# Minibinder designs against a DUF1858 domain-containing protein

The target was a DUF1858 domain-containing protein from Bacillaceae.

Target sequence: MGRGTVDLAKTVLELCEEHEDFKDTMHVIGFEQITKPGMLQSMGRIMTIPKGCRAKGRDLGDVIRQLEEMGYDVVETPKTGGEQR

Starting binder: SEEKREAKVALAEQIIVEFSAGDYGGNEDIENEAADILNQVILAAALPGQRRRFRRLRRRLLRFARRVSGRISRRDRRLLRRIERIIDRLIRLA

Folding the sequences together gives this model.
């Protein structure tokens, strides 16, 4: 586990609580607004990385690649659960 | 309703995109005050209702925009007007 796991289903606030330097990570991947005073406590409560990508017109695949290059394992917890037979 | 919540969140996301496009004359105090107003709009958008709070925040934004008008570009002034219109849509959804 390099720098840790980024679950795309979590809010930006949750990710920043789980990873000490994640606010800087958000800045690097192009979501610099999160560094403004109070933005983590407002925007970060409702924003996820996929939602931020849609809002900014960024390709989610590119952002996932950037996170992986920075040392994160990227996952997305599915809402429907696993298959079973 | 989940559809209303999603619509309000989408509008809050649009506000973030609009805000990020401005440079505000490179003035940190101006940018920080704009961010504070918009942070409160975003927080309110995550809650049910909030029409009265959106109206107050819209008025605060309009007063702010008038006060800083001579210190920011025409592009930034238009951007603040677009944000104001998004808040107006939040009022109607609330």
């Amino acid at each position: 586990m390099g720098r840790g796991t980024v679950d795309l289903a979590k809010t930006v606030l949750e990710l920043c609580e789980e990873h000490e330097d994640f606010k800087d990570t958000m800045h690097v991947i192009g979501f610099e607004q999160i560094t403004k005073p109070g933005m983590l406590q407002s925007m970060g409560r409702i924003m996820t990385i996929p939602k931020g990508c849609r809002a900014k017109g960024r390709d989610l695949g590119d952002v996932i690649r950037q996170l992986e290059e920075m040392g994160y394992d990227v996952v997305e917890t599915p809402k429907t659960g696993g298959e079973q037979r | 309703s989940e559809e209303k919540r999603e619509a309000k969140v989408a509008l809050a996301e649009q506000i973030i995109v609009e805000f990020s496009a401005g440079d505000y004359g490179g003035n940190e105090d101006i940018e920080n005050e704009a961010a504070d107003i918009l942070n409160q709009v975003i927080l309110a958008a995550a809650l049910p209702g909030q029409r009265r709070r959106f109206r107050r925040l819209r008025r605060r934004l309009l007063r702010f925009a008038r006060r800083v008008s001579g210190r920011i570009s025409r592009r930034d002034r238009r951007l603040l007007r677009r944000i104001e219109r998004i808040i107006d849509r939040l009022i109607r959804l609330a």

All structures and binding outcomes described here were predicted computationally, not measured.

## I16F

The I16F variant probably bound more strongly than the starting design, which could not be placed reliably on the target. Phe16, on binder helix 1, settled against target Gln33, Ile34, Met39, Met43 and Met47. A broad aromatic ring likely filled this methionine-rich patch better than branched isoleucine, and the design became the incumbent.

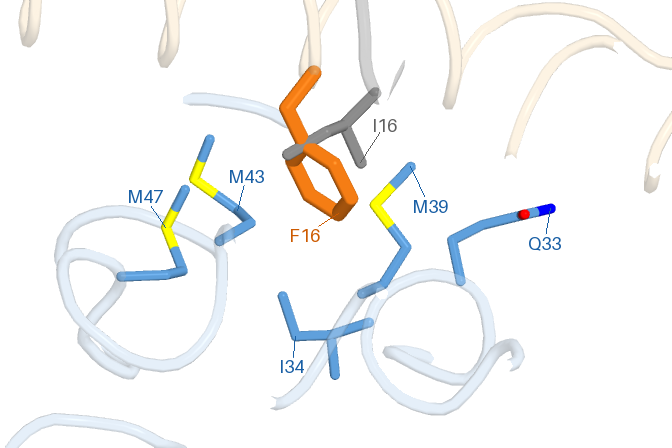
I16F beside target Gln33, Ile34, Met39, Met43 and Met47, with the old side chain gray, the new one orange and target residues blue. Dashes in these pictures mark polar contacts in a single prediction; a bond that most other predictions lack is treated as absent in the text.

## F16Y

The F16Y variant's predicted binding paralleled the incumbent's. Tyrosine touched the same target residues and added a hydrogen bond to the backbone of target Ile34. That bond may only have repaid the cost of stripping water from the hydroxyl. The binder kept Phe16.

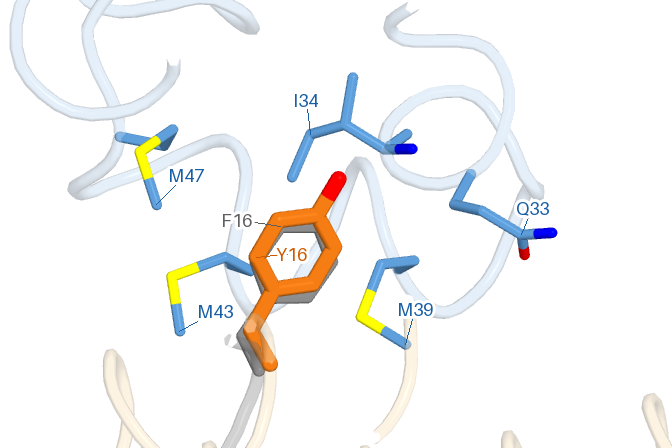
F16Y among target Gln33, Ile34, Met39, Met43 and Met47.

## E31N

Predicted affinity was essentially unaltered by E31N. Glu31, on binder helix 2, had rested against target Lys36 and formed a salt bridge with it, whereas asparagine only grazed target Gln33 and Lys36. The salt bridge therefore seemed dispensable, as is common where water competes for charged groups. The incumbent stayed.

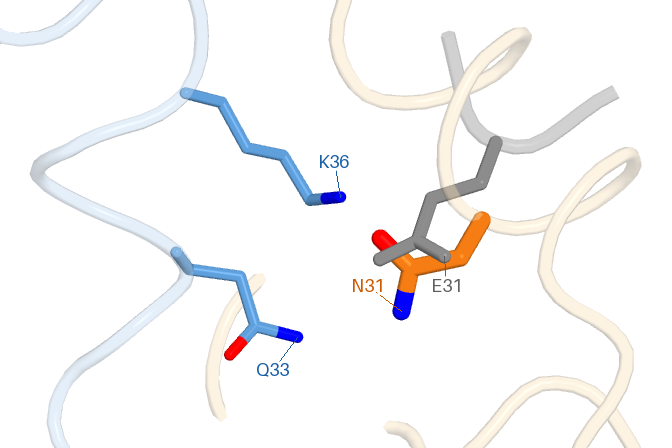
E31N near target Gln33 and Lys36.

## N39R

With N39R, the complex was expected to form about as readily as before. Asn39, on binder helix 2, had contacted target Gly38 and Met39 and hydrogen-bonded to target Ser42. Arginine retained only the glycine contact, and binder Phe19 lost touch with target Met39. The contacts did not explain why these losses were tolerated. The change was not kept.

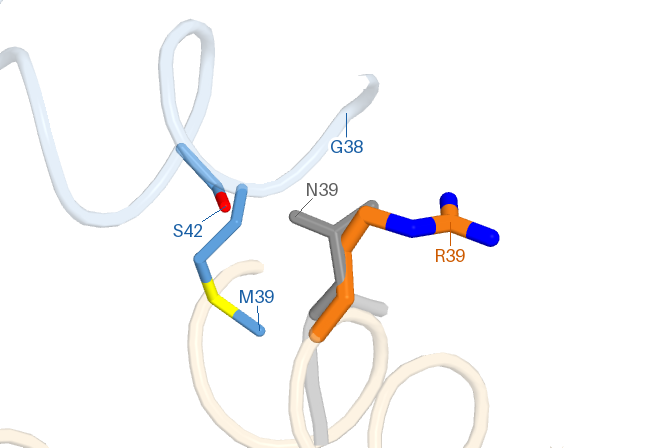
N39R beside target Gly38, Met39 and Ser42.

## L43H

Between the incumbent and the L43H variant, neither was the better predicted binder. Leu43, on binder helix 2, had lain against target Ser42, which histidine scarcely reached. Loosening this small contact had no apparent cost here, and leucine was retained.

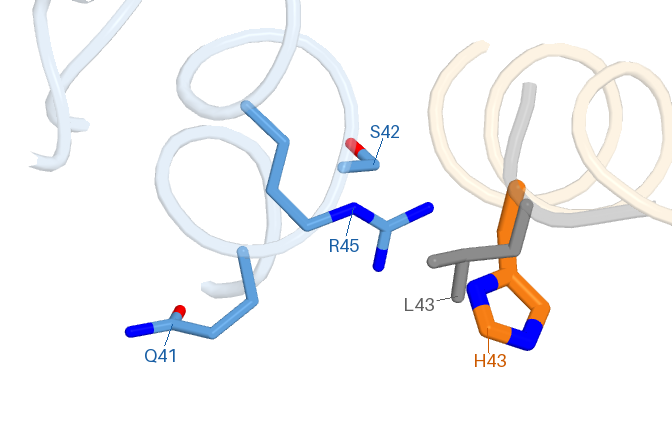
L43H near target Gln41, Ser42 and Arg45.

## S20N

The S20N variant was predicted to bind less strongly than the incumbent. Ser20, on binder helix 1, had sat against target Gln33, but with asparagine no reliable bound arrangement emerged. The larger amide may have crowded a site suited to a small residue, so serine stayed.

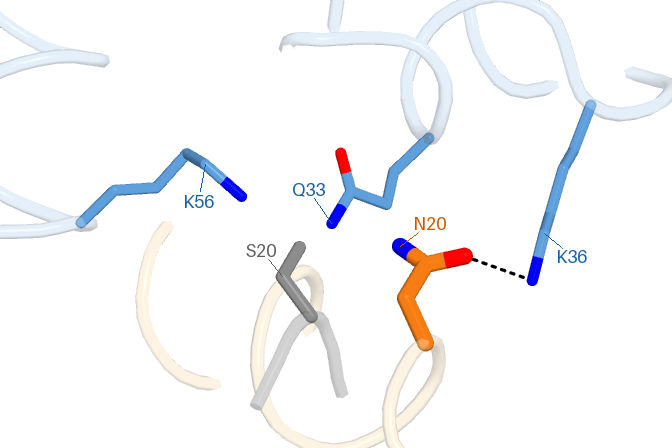
S20N with target Gln33, Lys36 and Lys56.

## F16R

In modelled binding, F16R fell far short of the incumbent. Binder Phe16 had occupied the patch around target Ile34, Met39, Met43 and Met47, and the arginine design had no dependable placement. Burying a charge among those nonpolar side chains was probably too costly, whereas both aromatic rings had suited them. The change was dropped.

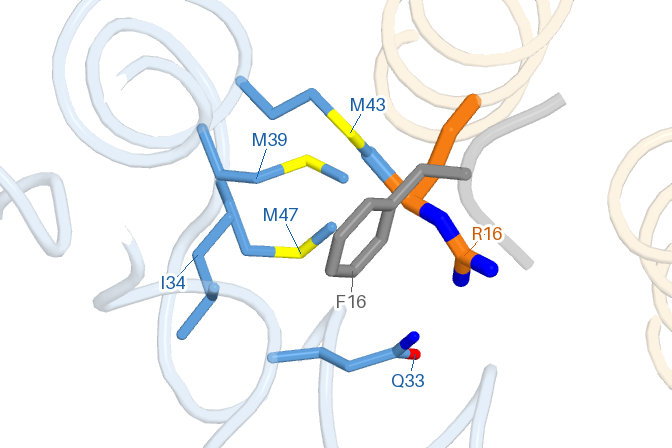
F16R with target Gln33, Ile34, Met39, Met43 and Met47.

## N39A

Predicted affinity was greatly improved by N39A. Alanine preserved the contacts with target Gly38 and Met39 while giving up asparagine's hydrogen bond to target Ser42. Nearby, binder Asn32 exchanged a hydrogen bond to target Lys36 for packing against target Pro37.

A methyl group may have let helix 2 sit more comfortably against the target's glycine than either asparagine or arginine allowed, and alanine also favors helix formation. The new incumbent carried I16F/N39A.

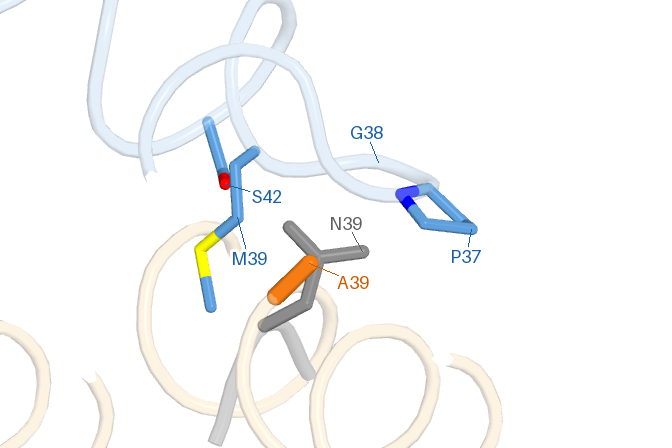
N39A beside target Pro37, Gly38, Met39 and Ser42.

## F16Y on the Ala39 background

When F16Y was applied to the new incumbent, the complex was expected to form about as readily. Tyrosine again kept the ring's contacts and hydrogen-bonded to the backbone of target Ile34. On both backgrounds, the ring appeared to matter more than the hydroxyl, and binder Phe16 remained.

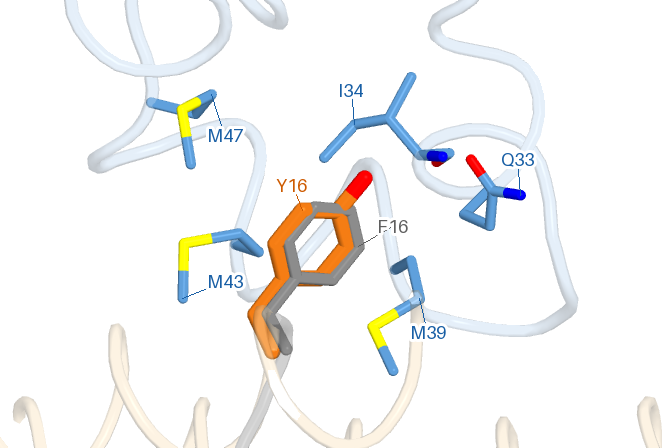
F16Y with target Gln33, Ile34, Met39, Met43 and Met47.

## F19E

Of the incumbent and the F19E variant, the incumbent was by far the better predicted binder. Phe19, on binder helix 1, had covered target Gln33, Lys36 and Met39, while glutamate merely brushed the methionine. Binder Glu13, Glu31 and Ile42 also lost their packing against target Met43, Lys36 and Met39, respectively.

These wider losses suggested that the ring helped seat both helices, a role that a negative charge could not fill despite the nearby lysine. Phenylalanine was kept.

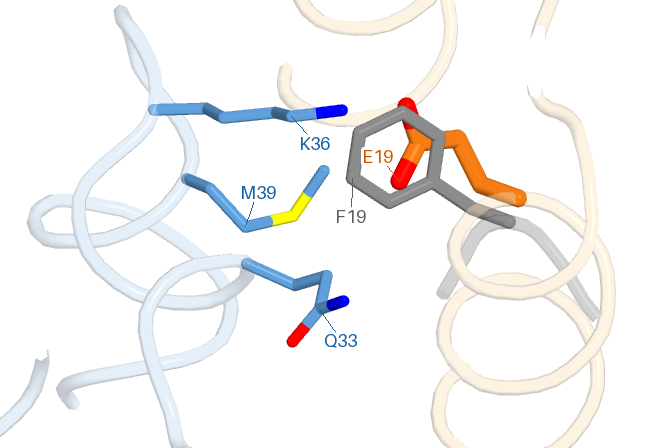
F19E near target Gln33, Lys36 and Met39.

## L43Q

The L43Q variant was predicted to bind less strongly and was set aside. Glutamine made only glancing contact with target Ser42, where binder Leu43 had packed. Histidine had loosened the same contact without penalty, although before N39A was adopted, so that loss alone did not explain the result.

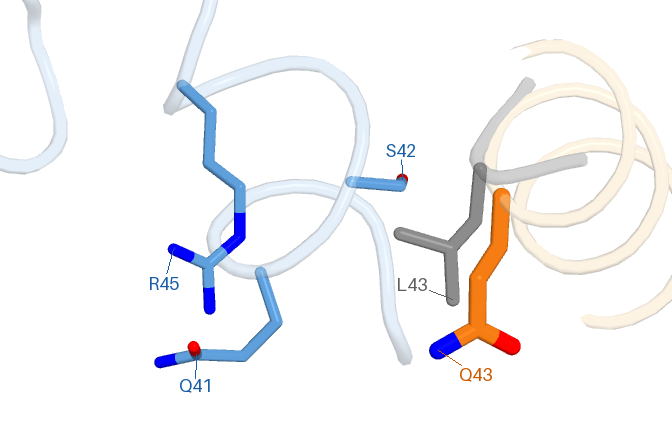
L43Q near target Gln41, Ser42 and Arg45.

## E31W

The E31W variant's computed binding underperformed the incumbent's by a wide margin. Tryptophan lay against target Lys36 and Met39, the salt bridge disappeared and the binder shifted. Binder Val17 reached target Ala55, but binder Glu13 left target Met43, and binder Phe19 left target Gln33 and Lys36.

Since asparagine had earlier given up the salt bridge harmlessly, displacement by the bulky indole was the likelier cause. The binder kept Glu31.

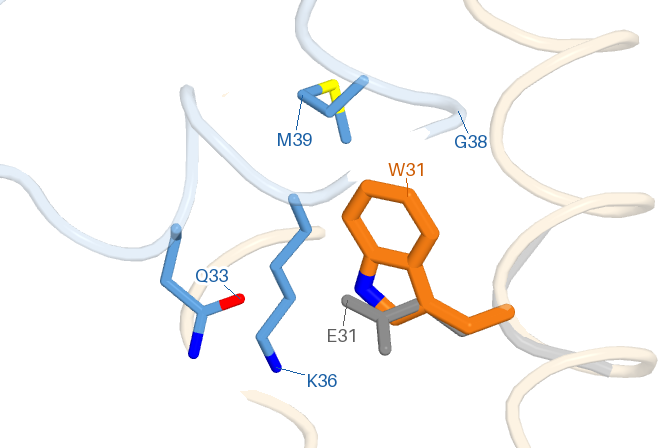
E31W with target Gln33, Lys36, Gly38 and Met39, the old binder overlaid on the new pose.

## A35L

Predicted affinity was severely compromised by A35L. Ala35, on binder helix 2, had touched target Lys36. Leucine extended to target Met39 as well, and binder Val17 gained contact with target Ala55, but binder Phe19 lost its hold on target Gln33, Lys36 and Met39. Like the tryptophan one helical turn away, leucine seemed to win contacts at the expense of a more valuable ring. Alanine stayed.

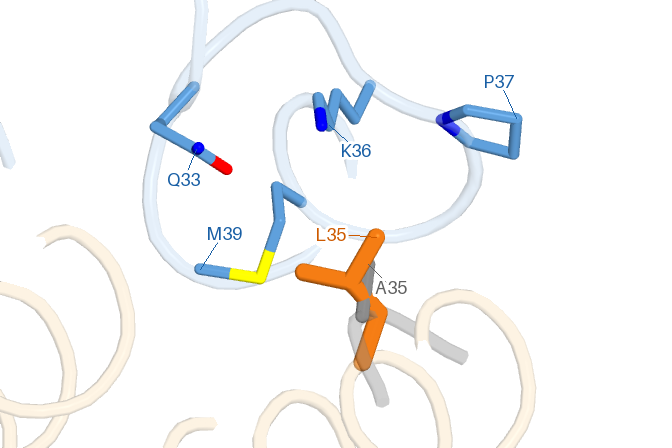
A35L beside target Gln33, Lys36, Pro37 and Met39.

## F19V

With F19V, the complex was expected to form far less readily. Binder Phe19 had spanned target Gln33, Lys36 and Met39, and the valine design found no convincing position on the target. Hydrophobicity alone thus appeared insufficient: valine, like glutamate, lacked the ring's broad face. The incumbent was unchanged.

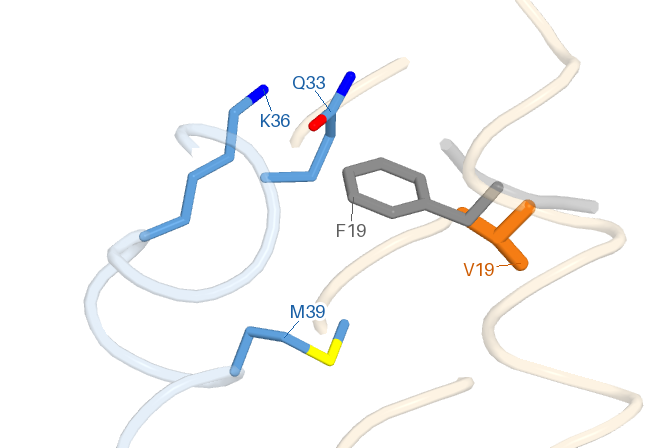
F19V with target Gln33, Lys36 and Met39.

## L38E

Between the incumbent and the L38E variant, the predictions strongly favored the incumbent, which was retained. Leu38, on binder helix 2, had only skimmed target Met39, yet glutamate left the binder's placement unresolved. So slight a contact did not account for the loss. Leucine may have supported the binder's own fold, or a charge may have been unwelcome beside the nonpolar interface.

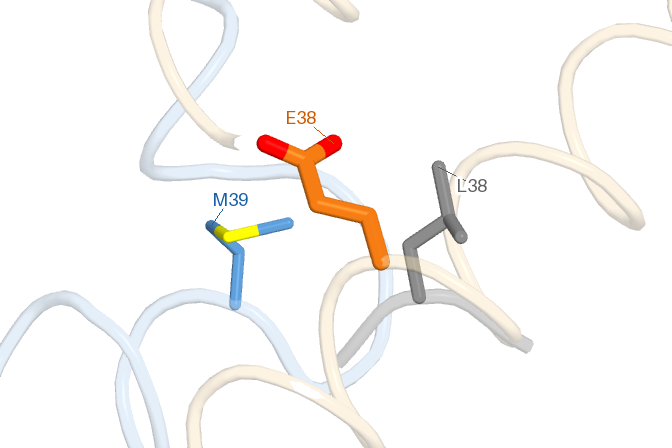
L38E near target Met39.

## E13Y

The E13Y variant was predicted to bind more strongly and became the incumbent. Glu13, on binder helix 1, had touched target Met43 and formed a salt bridge with target Lys51. Tyrosine packed against target Met43, Met47, Lys51 and Ala55 and hydrogen-bonded to the backbone of target Thr48. Binder Val17 also gained contact with target Ala55. Wider coverage of the nonpolar surface, together with the new hydrogen bond, plausibly outweighed the lost charge pair.

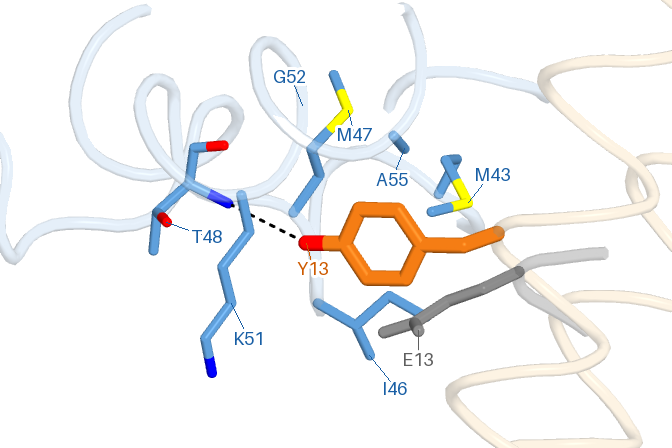
E13Y among target Met43, Met47, Thr48, Lys51 and Ala55.

## E13Y/I16F/N39A

The best design overall carried E13Y/I16F/N39A. Its predicted binding was far better than that of the start, and its interface was modelled with confidence.

Final binder: SEEKREAKVALAYQIFVEFSAGDYGGNEDIENEAADILAQVILAAALPGQRRRFRRLRRRLLRFARRVSGRISRRDRRLLRRIERIIDRLIRLA

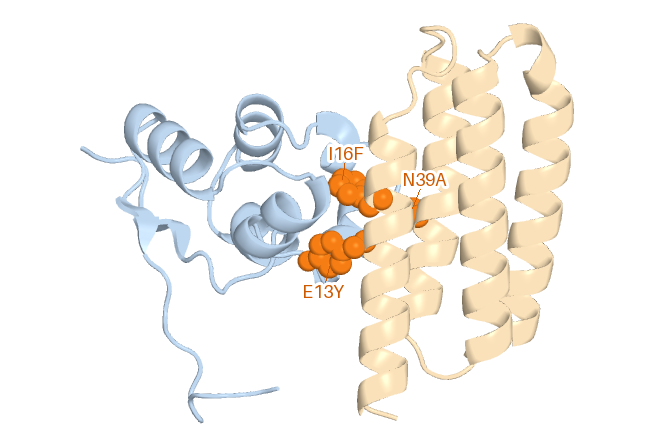
The whole final complex, with the target pale blue, the binder pale orange and the E13Y/I16F/N39A side chains as orange spheres.

## What this target wants from a binder

The predictions favored aromatic side chains on binder helix 1, laid across the surface around target Met39, Met43 and Met47. Binder position 16 accepted phenylalanine or tyrosine about equally. Position 19 did best with phenylalanine, against target Gln33, Lys36 and Met39, and tyrosine at position 13 extended the interface toward target Thr48 and Ala55.

Around those rings, the predictions favored small binder residues: Ser20 against target Gln33, Ala35 against target Lys36, and Ala39 against target Gly38 and Met39. In the final model, the backbone of binder Ala39 also hydrogen-bonded to target Ser42. Binder Leu38 and Leu43 were worth keeping, although histidine was tolerated at 43 on an earlier background, as was asparagine at 31. Binder Val17, Asn32 and Ile42 made contacts but were never varied, so their preferences remained unknown.

The changes to avoid, by these predictions, were charged replacements at binder positions 16, 19 and 38, branched aliphatic residues in place of the rings at 16 and 19, glutamine at 43, and extra bulk at 20, 31 or 35. An added hydrogen bond did not by itself improve predicted binding, and added packing was a poor trade whenever it pulled binder Phe19 from the target.